The target is a putative bacterial 4-hydroxybenzoyl-CoA thioesterase: MPDAAPPTLADFPFASTITTRWKDNDVYGHVNNVEYYSYFDSAINSFLIREGGLEIATGDAIGVCAQSQCRFLASVSFPGDVRCGVRVGRLGTSSVTYELGLFDDAATLVAEGTFTHVFVDRETRRPVPIPAGLREALGRLVG

The starting design is a 71-residue minibinder: SSPEHYRLLRLLDRAFAIFQSEGVRRLVIKDKNGRVVAVAELSDDGRTLRLYVYDLDFLRPGYELYIEVVR

Predicted complex (target, then binder):
């Protein structure tokens, strides 16, 4: 473990609250590890839509996965909420790397992750610059 | 997009199952022509899953993926 203190929710400029669902639990009564990725995706896209003006169905540019990483620190279970904090670790011309923290109801860090979007033209799938409105919004999360 | 997100989750769920059943920490994901399009890795302590992407199209619906275990 590095010497640095673990992040807290306050270290993230944006956070999304996600209500867990019964289907998220596996047979052992804990949220399936794959759902942590679903929570990351929900938080990122919530930000892009709500704050960045991203038009999922119609926009010319879309974000596609170029890498992801999740460090699983603790279990979480339905019922209850999780909080997913989002900040931007690197903001490039066509790409953005998010840093994420997942917290349970008691504000315990249960997972850390990174995720990289590369923005591409919806039709050609070639990289394009991040749309200006999205770039402005993402810039507010650089931390 | 939503369809690519769903495919990502299915891929990661499958990767977790393979890591457990085969006792390996690395999977190579190939297209139908044998070209490596992504790599999934599990850390030595089993707590960190990493995905590295070499072809940004690999999650497009209809894109056939073949998983190869690395021992």
């Amino acid at each position: 473990m590095p010497d640095a203190a673990p992040p807290t929710l306050a270290d993230f400029p944006f956070a999304s609250t996600i209500t867990t669902r019964w289907k998220d639990n596996d047979v052992y009564g804990h949220v399936n590890n794959v759902e942590y990725y679903s929570y990351f995706d929900s938080a990122i896209n919530s930000f892009l839509i709500r704050e960045g003006g991203l038009e999922i169905a119609t926009g010319d540019a879309i974000g596609v996965c170029a890498q992801s990483q999740c460090r699983f620190l603790a279990s979480v279970s339905f019922p209850g909420d999780v909080r997913c904090g989002v900040r931007v670790g690197r903001l490039g011309t066509s790409s953005v790397t998010y840093e994420l923290g997942l917290f349970d109801d008691a504000a315990t860090l249960v997972a850390e992750g990174t995720f990289t979007h590369v923005f591409v033209d919806r039709e050609t799938r070639r990289p394009v610059p991040i749309p200006a409105g999205l770039r402005e919004a993402l810039g507010r999360l650089v931390g | 997009s939503s369809p690519e997100h769903y495919r990502l989750l299915r891929l990661l769920d499958r990767a977790f199952a393979i890591f457990q059943s085969e006792g390996v920490r690395r999977l190579v994901i190939k297209d139908k022509n044998g070209r490596v399009v992504a790599v999934a890795e599990l850390s030595d302590d089993g707590r960190t899953l990493r995905l590295y992407v070499y072809d940004l199209d690999f999650l497009r619906p209809g894109y056939e993926l073949y998983i190869e275990v690395v021992r």

The binder's first helix lies against a target helix carrying Val34, Tyr37 and Asp41. Its third strand pairs with the target's backbone from Ala66 to Cys70, and the following loop reaches the target's Val64, Val118 and Arg125. All structures and binding outcomes here come from computer prediction, not experiment. Mutated residues are always the binder's, and the partners they touch are the target's.

## Beside Asp41

His5 packs against Asp41 and hydrogen-bonds to it, while Gln20 and Tyr66 have no stable partners. Are His5Ser, Gln20Glu and Tyr66Ser a help, a hindrance or neither?

A predicted help, and all three carry forward. Ser5 keeps the hydrogen bond, the other two stay out of contact, and the binder's Phe16 gains Val34. A small hydroxyl may be all Asp41 needs, though no mutation is tested alone.

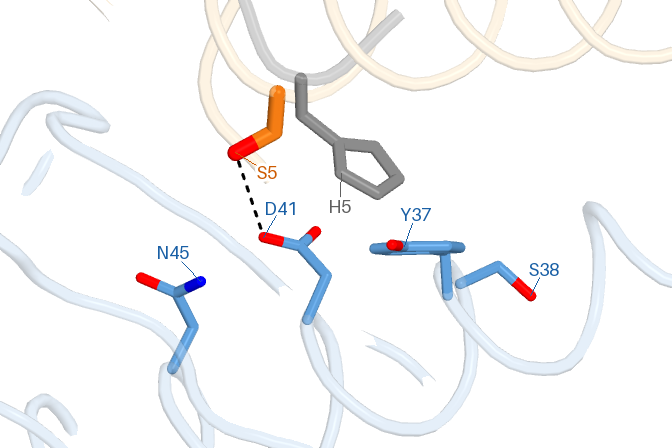
His5Ser near Tyr37, Ser38 and Asp41, with the old side chain gray, the new one orange and target residues blue. Here and below, any dashes link polar atoms that lie close in one sampled model; some don't hold up in repeat predictions, and the text doesn't count them.

## Helix and loops

Phe16 rests on Asn33, Val34, Tyr37 and Phe72, and Arg47 bonds to Phe72's backbone. Asp57 forms a salt bridge with Arg125, and Phe58 grazes Cys65. Phe16Leu, Arg47Leu, Asp57Ser and Phe58Glu: good idea or bad?

Bad; predicted binding drops. Leu16 reaches neither aromatic ring, Leu47 keeps only its main-chain bond, Ser57 loses the salt bridge and Glu58 has no partner. Any of these losses could contribute.

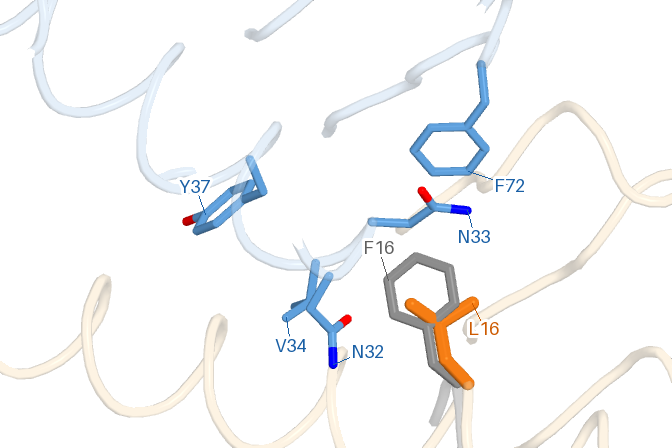
Phe16Leu beside Asn33, Val34, Tyr37 and Phe72.

## Small substitutions

Ser1 is free, Glu4 pairs with Arg125, Leu9 packs on Tyr37 and Ser38, and Leu51 shares a backbone bond with Ser68. What is predicted for Ser1Ala, Glu4Asp, Leu9Val and Leu51Ile?

Decline. Asp4 keeps the salt bridge and Ile51 adds packing on Ser68, but Val9 falls short of Tyr37. That gap, or isoleucine's branch close to the paired backbones, may be the cost.

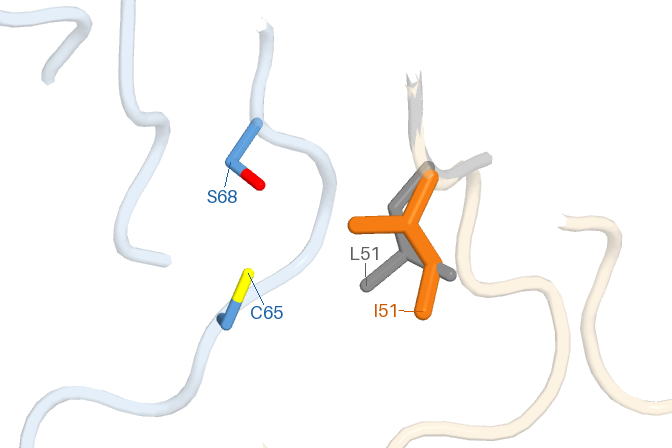
Leu51Ile beside Cys65 and Ser68.

## Over Val64 and Val118

Leu56 covers Val64, Ala66 and Val118, Arg47 bonds to Phe72, and Ser1 has no partner. What is the verdict on Ser1Asn, Arg47Met and Leu56Lys?

A hindrance to predicted binding. Met47 trades a hydrogen bond for packing on Leu73, and Lys56 loses Ala66. Lysine also brings a charge to a nonpolar patch near the positive Arg125, probably a poor match.

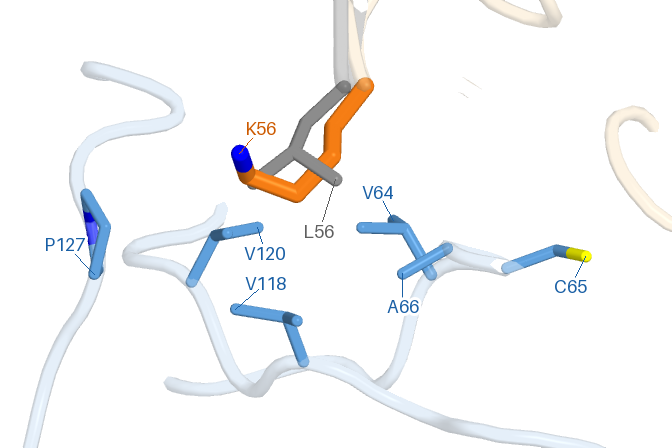
Leu56Lys near Val64, Ala66 and Val118.

## Hydroxyls for leucines

Leu51 pairs with Ser68's backbone, and Leu56 lies on the Val64 patch. Are Leu51Thr and Leu56Ser a good idea?

No; predicted affinity falls sharply. Thr51 adds hydrogen bonds to Ser68 and Ser56 makes one to Arg125, but Ser56 gives up Ala66 and Val118, and the binder's Leu8 leaves Phe115. New polar bonds apparently cannot replace the lost nonpolar burial.

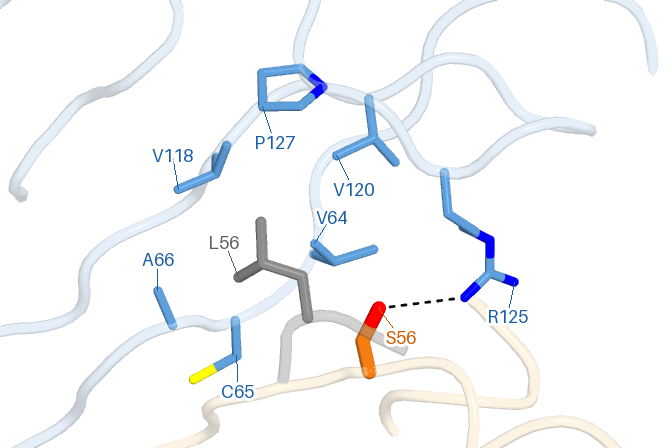
Leu56Ser near Val64, Ala66, Val118 and Arg125.

## Along the strand and beyond

Arg47 bonds to Phe72, Val53 packs on Cys65 and Ala66, and Arg60 leans on the like-charged Arg125. Which word sums up Arg47Gly, Val53Met and Arg60Trp?

Decline, and the predicted drop is large. Trp60 spreads over Ile62, Val64, Val120 and Arg125, and Met53 keeps valine's contacts. However, Gly47 loses a hydrogen bond, and the binder's helix loses touch with Arg125, Phe115 and Val34. The added bulk may displace the helix.

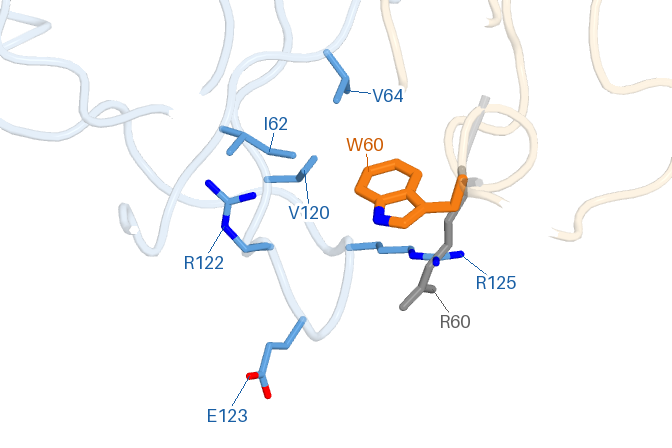
Arg60Trp among Ile62, Val64, Val120 and Arg125.

## Two charged side chains

Arg50 hydrogen-bonds to Gln69, and Asp57 pairs with Arg125. Do Arg50His and Asp57Leu help or hinder?

They hinder, by prediction. Both new residues still pack on those partners, but the hydrogen bond and salt bridge vanish, and the binder's Arg60 leaves Arg125. Packing alone seems a poor substitute against these polar side chains.

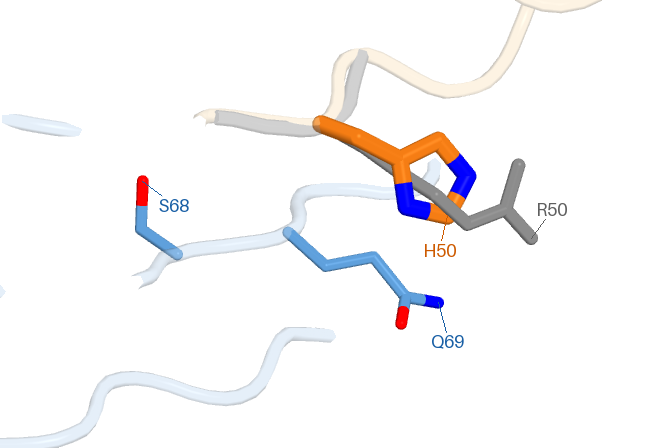
Arg50His beside Ser68 and Gln69.

## The paired backbones

Leu49, Leu51 and Val53 bond to the backbones of Cys70, Ser68 and Ala66. Leu49 also touches Tyr37, and Glu4 pairs with Arg125. Good idea or bad: Glu4Asp, Leu49Ile, Leu51Ile and Val53Pro?

Bad; predicted binding is far weaker, and the binder cannot be placed reliably, so its contacts are unknown. Proline is the chief suspect, since it lacks the backbone NH used in strand pairing.

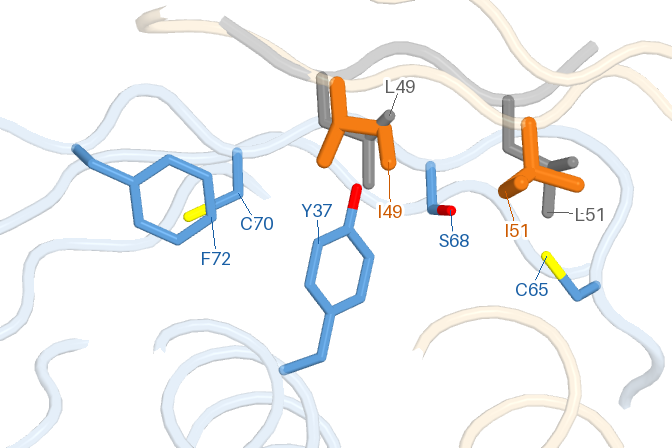
Leu49Ile and Leu51Ile, with Tyr37, Ser68, Cys70 and Phe72.

## Rings at 49 and 59

Leu49 packs on Tyr37 and pairs with Cys70, while Leu59 has no lasting contact. What do Leu49Phe and Leu59Tyr do to predicted binding?

Improvement, and both join the best design so far. Phe49 loses a backbone bond to Tyr37 but packs on both Tyr37 and Phe72. Tyr59 lies on Val64 and Cys65 and hydrogen-bonds to the latter's backbone. The rings plausibly fill space the leucines leave open, though their shares cannot be separated.

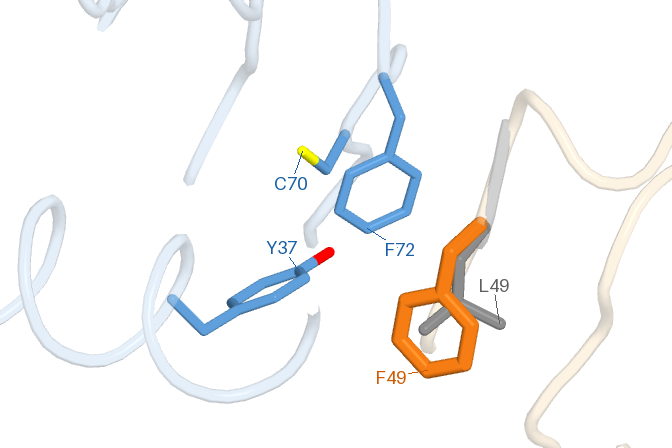
Leu49Phe beside Tyr37, Cys70 and Phe72.

## The edges of the site

Gly46 skims Phe72, Thr48 packs on Gln69, and Arg60 touches Arg125 and bonds to Thr124's backbone. Would Gly46Ile, Thr48Gln and Arg60Glu help?

They are a predicted hindrance. Ile46 gains nothing, Gln48 shifts to Arg71, and Glu60 forms no salt bridge with Arg125 despite its opposite charge. Losing the loop's glycine or the strand-friendly threonine may unsettle the binder.

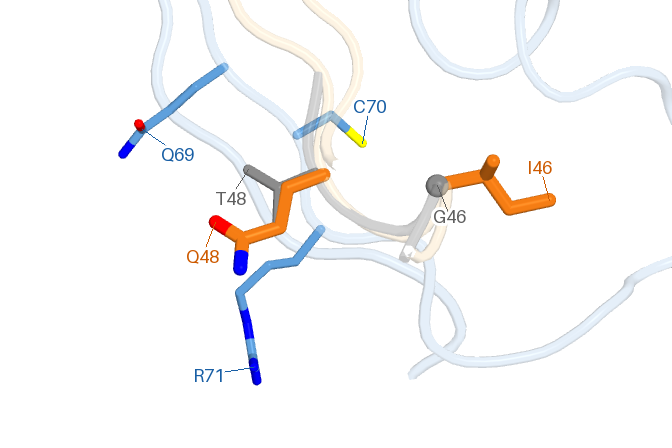
Thr48Gln and Gly46Ile near Gln69, Cys70 and Arg71.

## Rings at 51 and 56

Leu51 pairs with Ser68, and Leu56 covers Val64, Ala66 and Val118. Asp31 and Phe58 make no regular contact. Are Asp31Asn, Leu51Phe, Leu56Tyr and Phe58Ile a good idea?

Yes, predicted affinity rises, and all four are kept. Tyr56 holds the whole patch and extends to Val120, while the others gain no partners. Broader nonpolar coverage is the likeliest reason, consistent with the declines accompanying lysine and serine here.

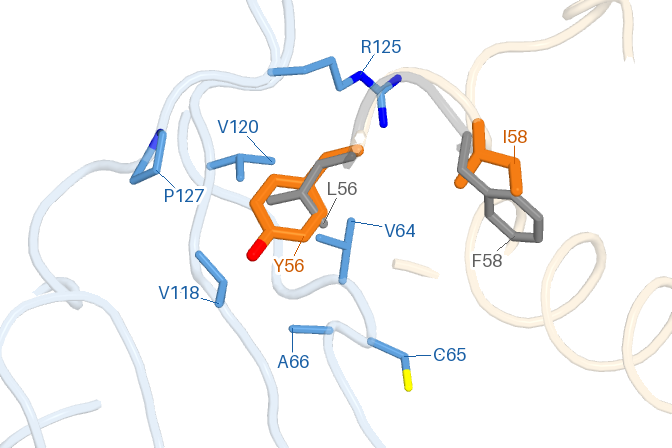
Leu56Tyr and Phe58Ile near Val64, Ala66, Val118 and Val120.

## Both ends of the interface

Ser5 bonds to Asp41, Asp13 touches Val34, Phe49 sits on Tyr37 and Phe72, and Tyr59 holds Val64 and Cys65. What word describes Ser5Glu, Asp13Gln, Phe49Val and Tyr59Ala?

Decline, predicted to be steep. Glu5 loses its bond to Asp41, which likely repels it, and Ala59 retains only Val64. Gln13 keeps Val34, and Val49 still touches both rings, though presumably over less area.

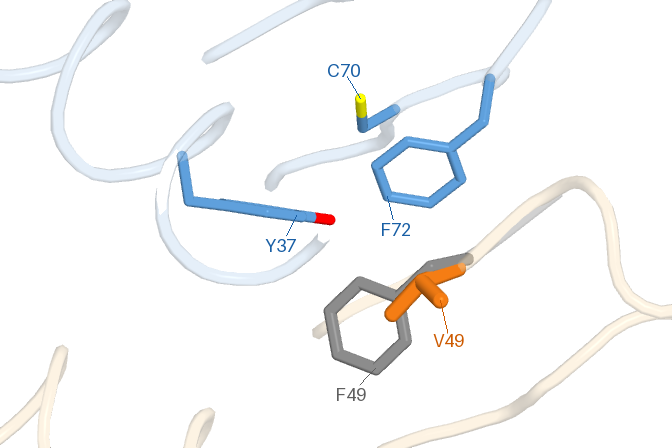
Phe49Val beside Tyr37, Cys70 and Phe72.

## Positions 5, 12 and 59

Ser5 bonds to Asp41, Leu12 packs on Tyr37, and Tyr59 lies against Val64 and Cys65. Help, hindrance or neither for Ser5Ala, Leu12Glu and Tyr59Trp?

A hindrance in the prediction. Trp59 preserves tyrosine's contacts, so suspicion falls on the others. Ala5 cannot bond to Asp41, and Glu12, despite a new bond to Ser68, puts a charge against Tyr37's ring.

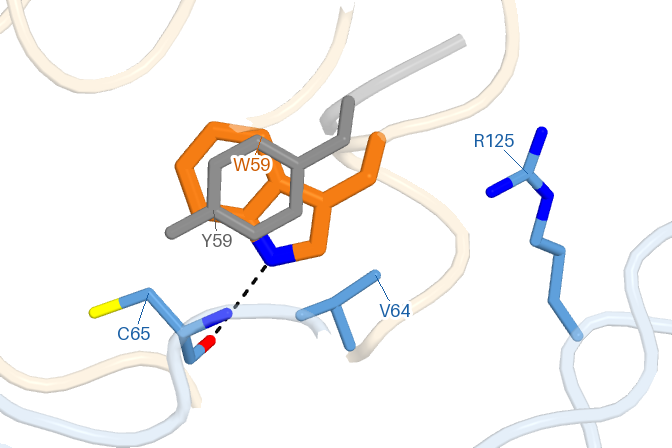
Tyr59Trp near Val64, Cys65 and Arg125.

## Around Arg125

Leu9 touches Tyr37 and Ser38, and Tyr56 covers the valine patch. Asp57 now only brushes Thr124 and Arg125, while Arg60 packs on Arg125 and bonds to Glu123's backbone. Leu9Gln, Tyr56Phe, Asp57Glu and Arg60Val: good idea or bad?

Neither, really. Predicted binding holds steady, and the best design so far stands. Phe56 covers the same four residues, suggesting that the ring matters more than the hydroxyl. Gln9 keeps Tyr37, while Glu57 and Val60 contribute little contact, so Arg60's bonds appear dispensable.

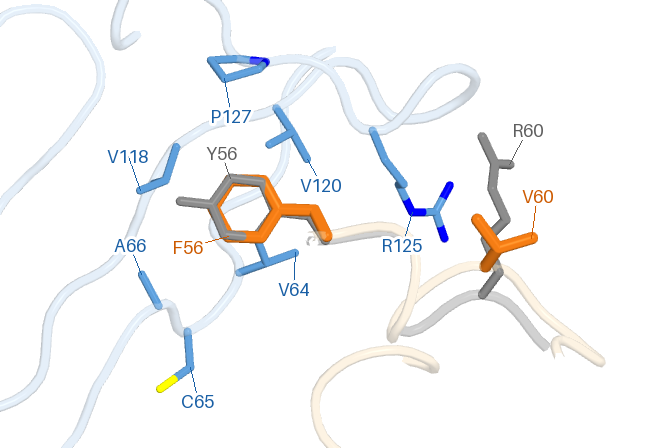
Tyr56Phe and Arg60Val near Val64, Val118, Val120 and Arg125.

## Away from the target

Ala15, Ala17, Gly62 and Leu65 have no stable contact with the target. What follows from Ala15Ile, Ala17Ser, Gly62Asp and Leu65Ile?

Improvement in predicted binding, and all four carry forward. None gains a partner, but the binder's Phe16 picks up Tyr37 and its Phe51 picks up Cys65. A subtle repacking of the binder is possible; direct contacts do not explain the result.

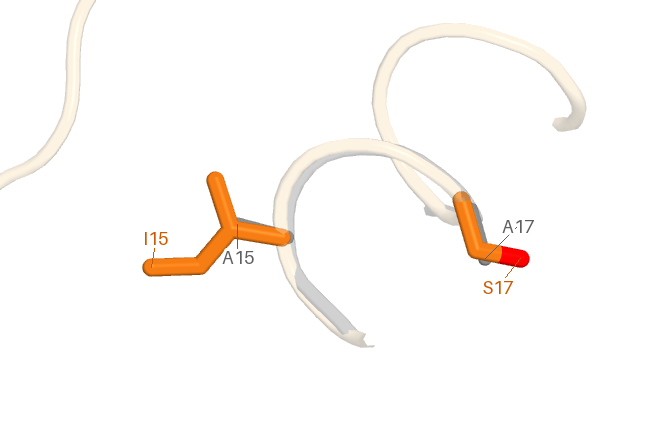
Ala15Ile and Ala17Ser, with no target residue near enough to draw.

## The helix face

Leu8 packs on Cys65 and Phe115, and Leu9 on Tyr37 and Ser38. Glu20 grazes Tyr28, and Tyr52 grazes Ala66 and Gln67. What is the verdict on Leu8Asp, Leu9Met, Glu20Asp and Tyr52Phe?

A large predicted hindrance. Met9 keeps leucine's partners and Phe52 packs on Gln67, but Asp8 loses both its contacts, and the helix also slips from Val34 and Val64. A short, charged side chain facing a nonpolar surface is the probable cause.

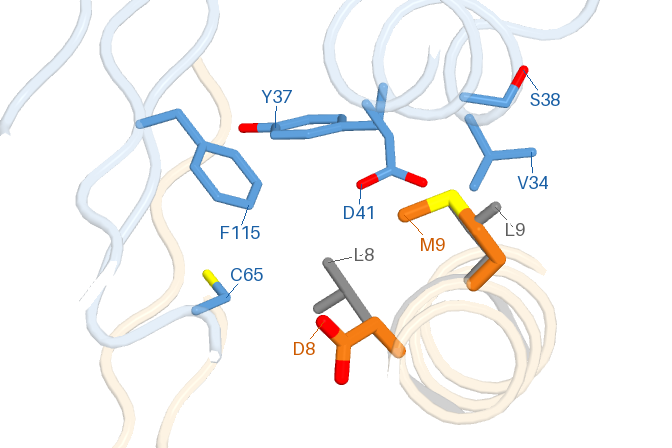
Leu9Met and Leu8Asp near Tyr37, Ser38, Cys65 and Phe115.

## What does this target want?

The best design overall is the one that adds Ala15Ile, Ala17Ser, Gly62Asp and Leu65Ile to the earlier retained mutations. Its interface is modelled with confidence, and it is predicted to bind far better than the start: SSPESYRLLRLLDRIFSIFESEGVRRLVIKNKNGRVVAVAELSDDGRTFRFYVYDYDIYRPDYEISIEVVR

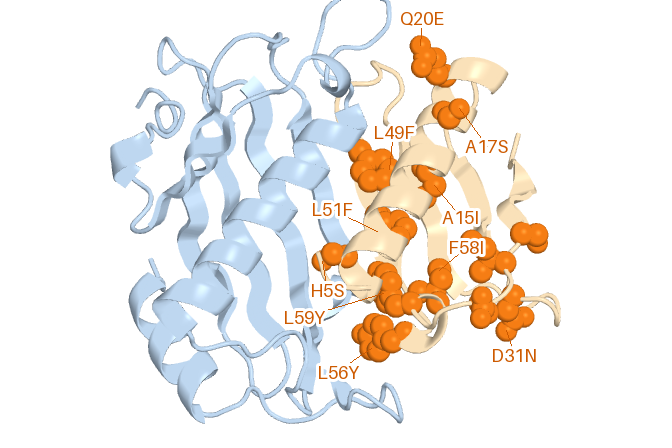
The final complex, with the target pale blue, the binder pale orange and side chains that differ from the start as orange spheres.

The predictions favor an unbroken strand pairing, with binder positions 47, 49, 51 and 53 bonded to the backbones of the target's Phe72, Cys70, Ser68 and Ala66. Around it they favor aromatic rings: Phe16 and Phe49 against Tyr37 and Phe72, Phe51 against Cys65, Tyr59 against Val64 and Cys65, and tyrosine or phenylalanine at 56 over Val64, Ala66, Val118 and Val120.

On the binder's helix, they favor leucines at 8 and 12, facing Phe115 and Tyr37, and a small hydrogen-bond donor at 5 for Asp41. The best design also retains polar links from its Glu4 to Arg125, Arg47 to Phe72's backbone and Arg50 to Gln69.

They disfavor proline in the pairing strand, isoleucine, valine or threonine at 49 and 51, charges at 8, 12 and 56, small side chains at 56 and 59, and an acid facing Asp41. Because every design changes several residues at once, each of these preferences remains an inference.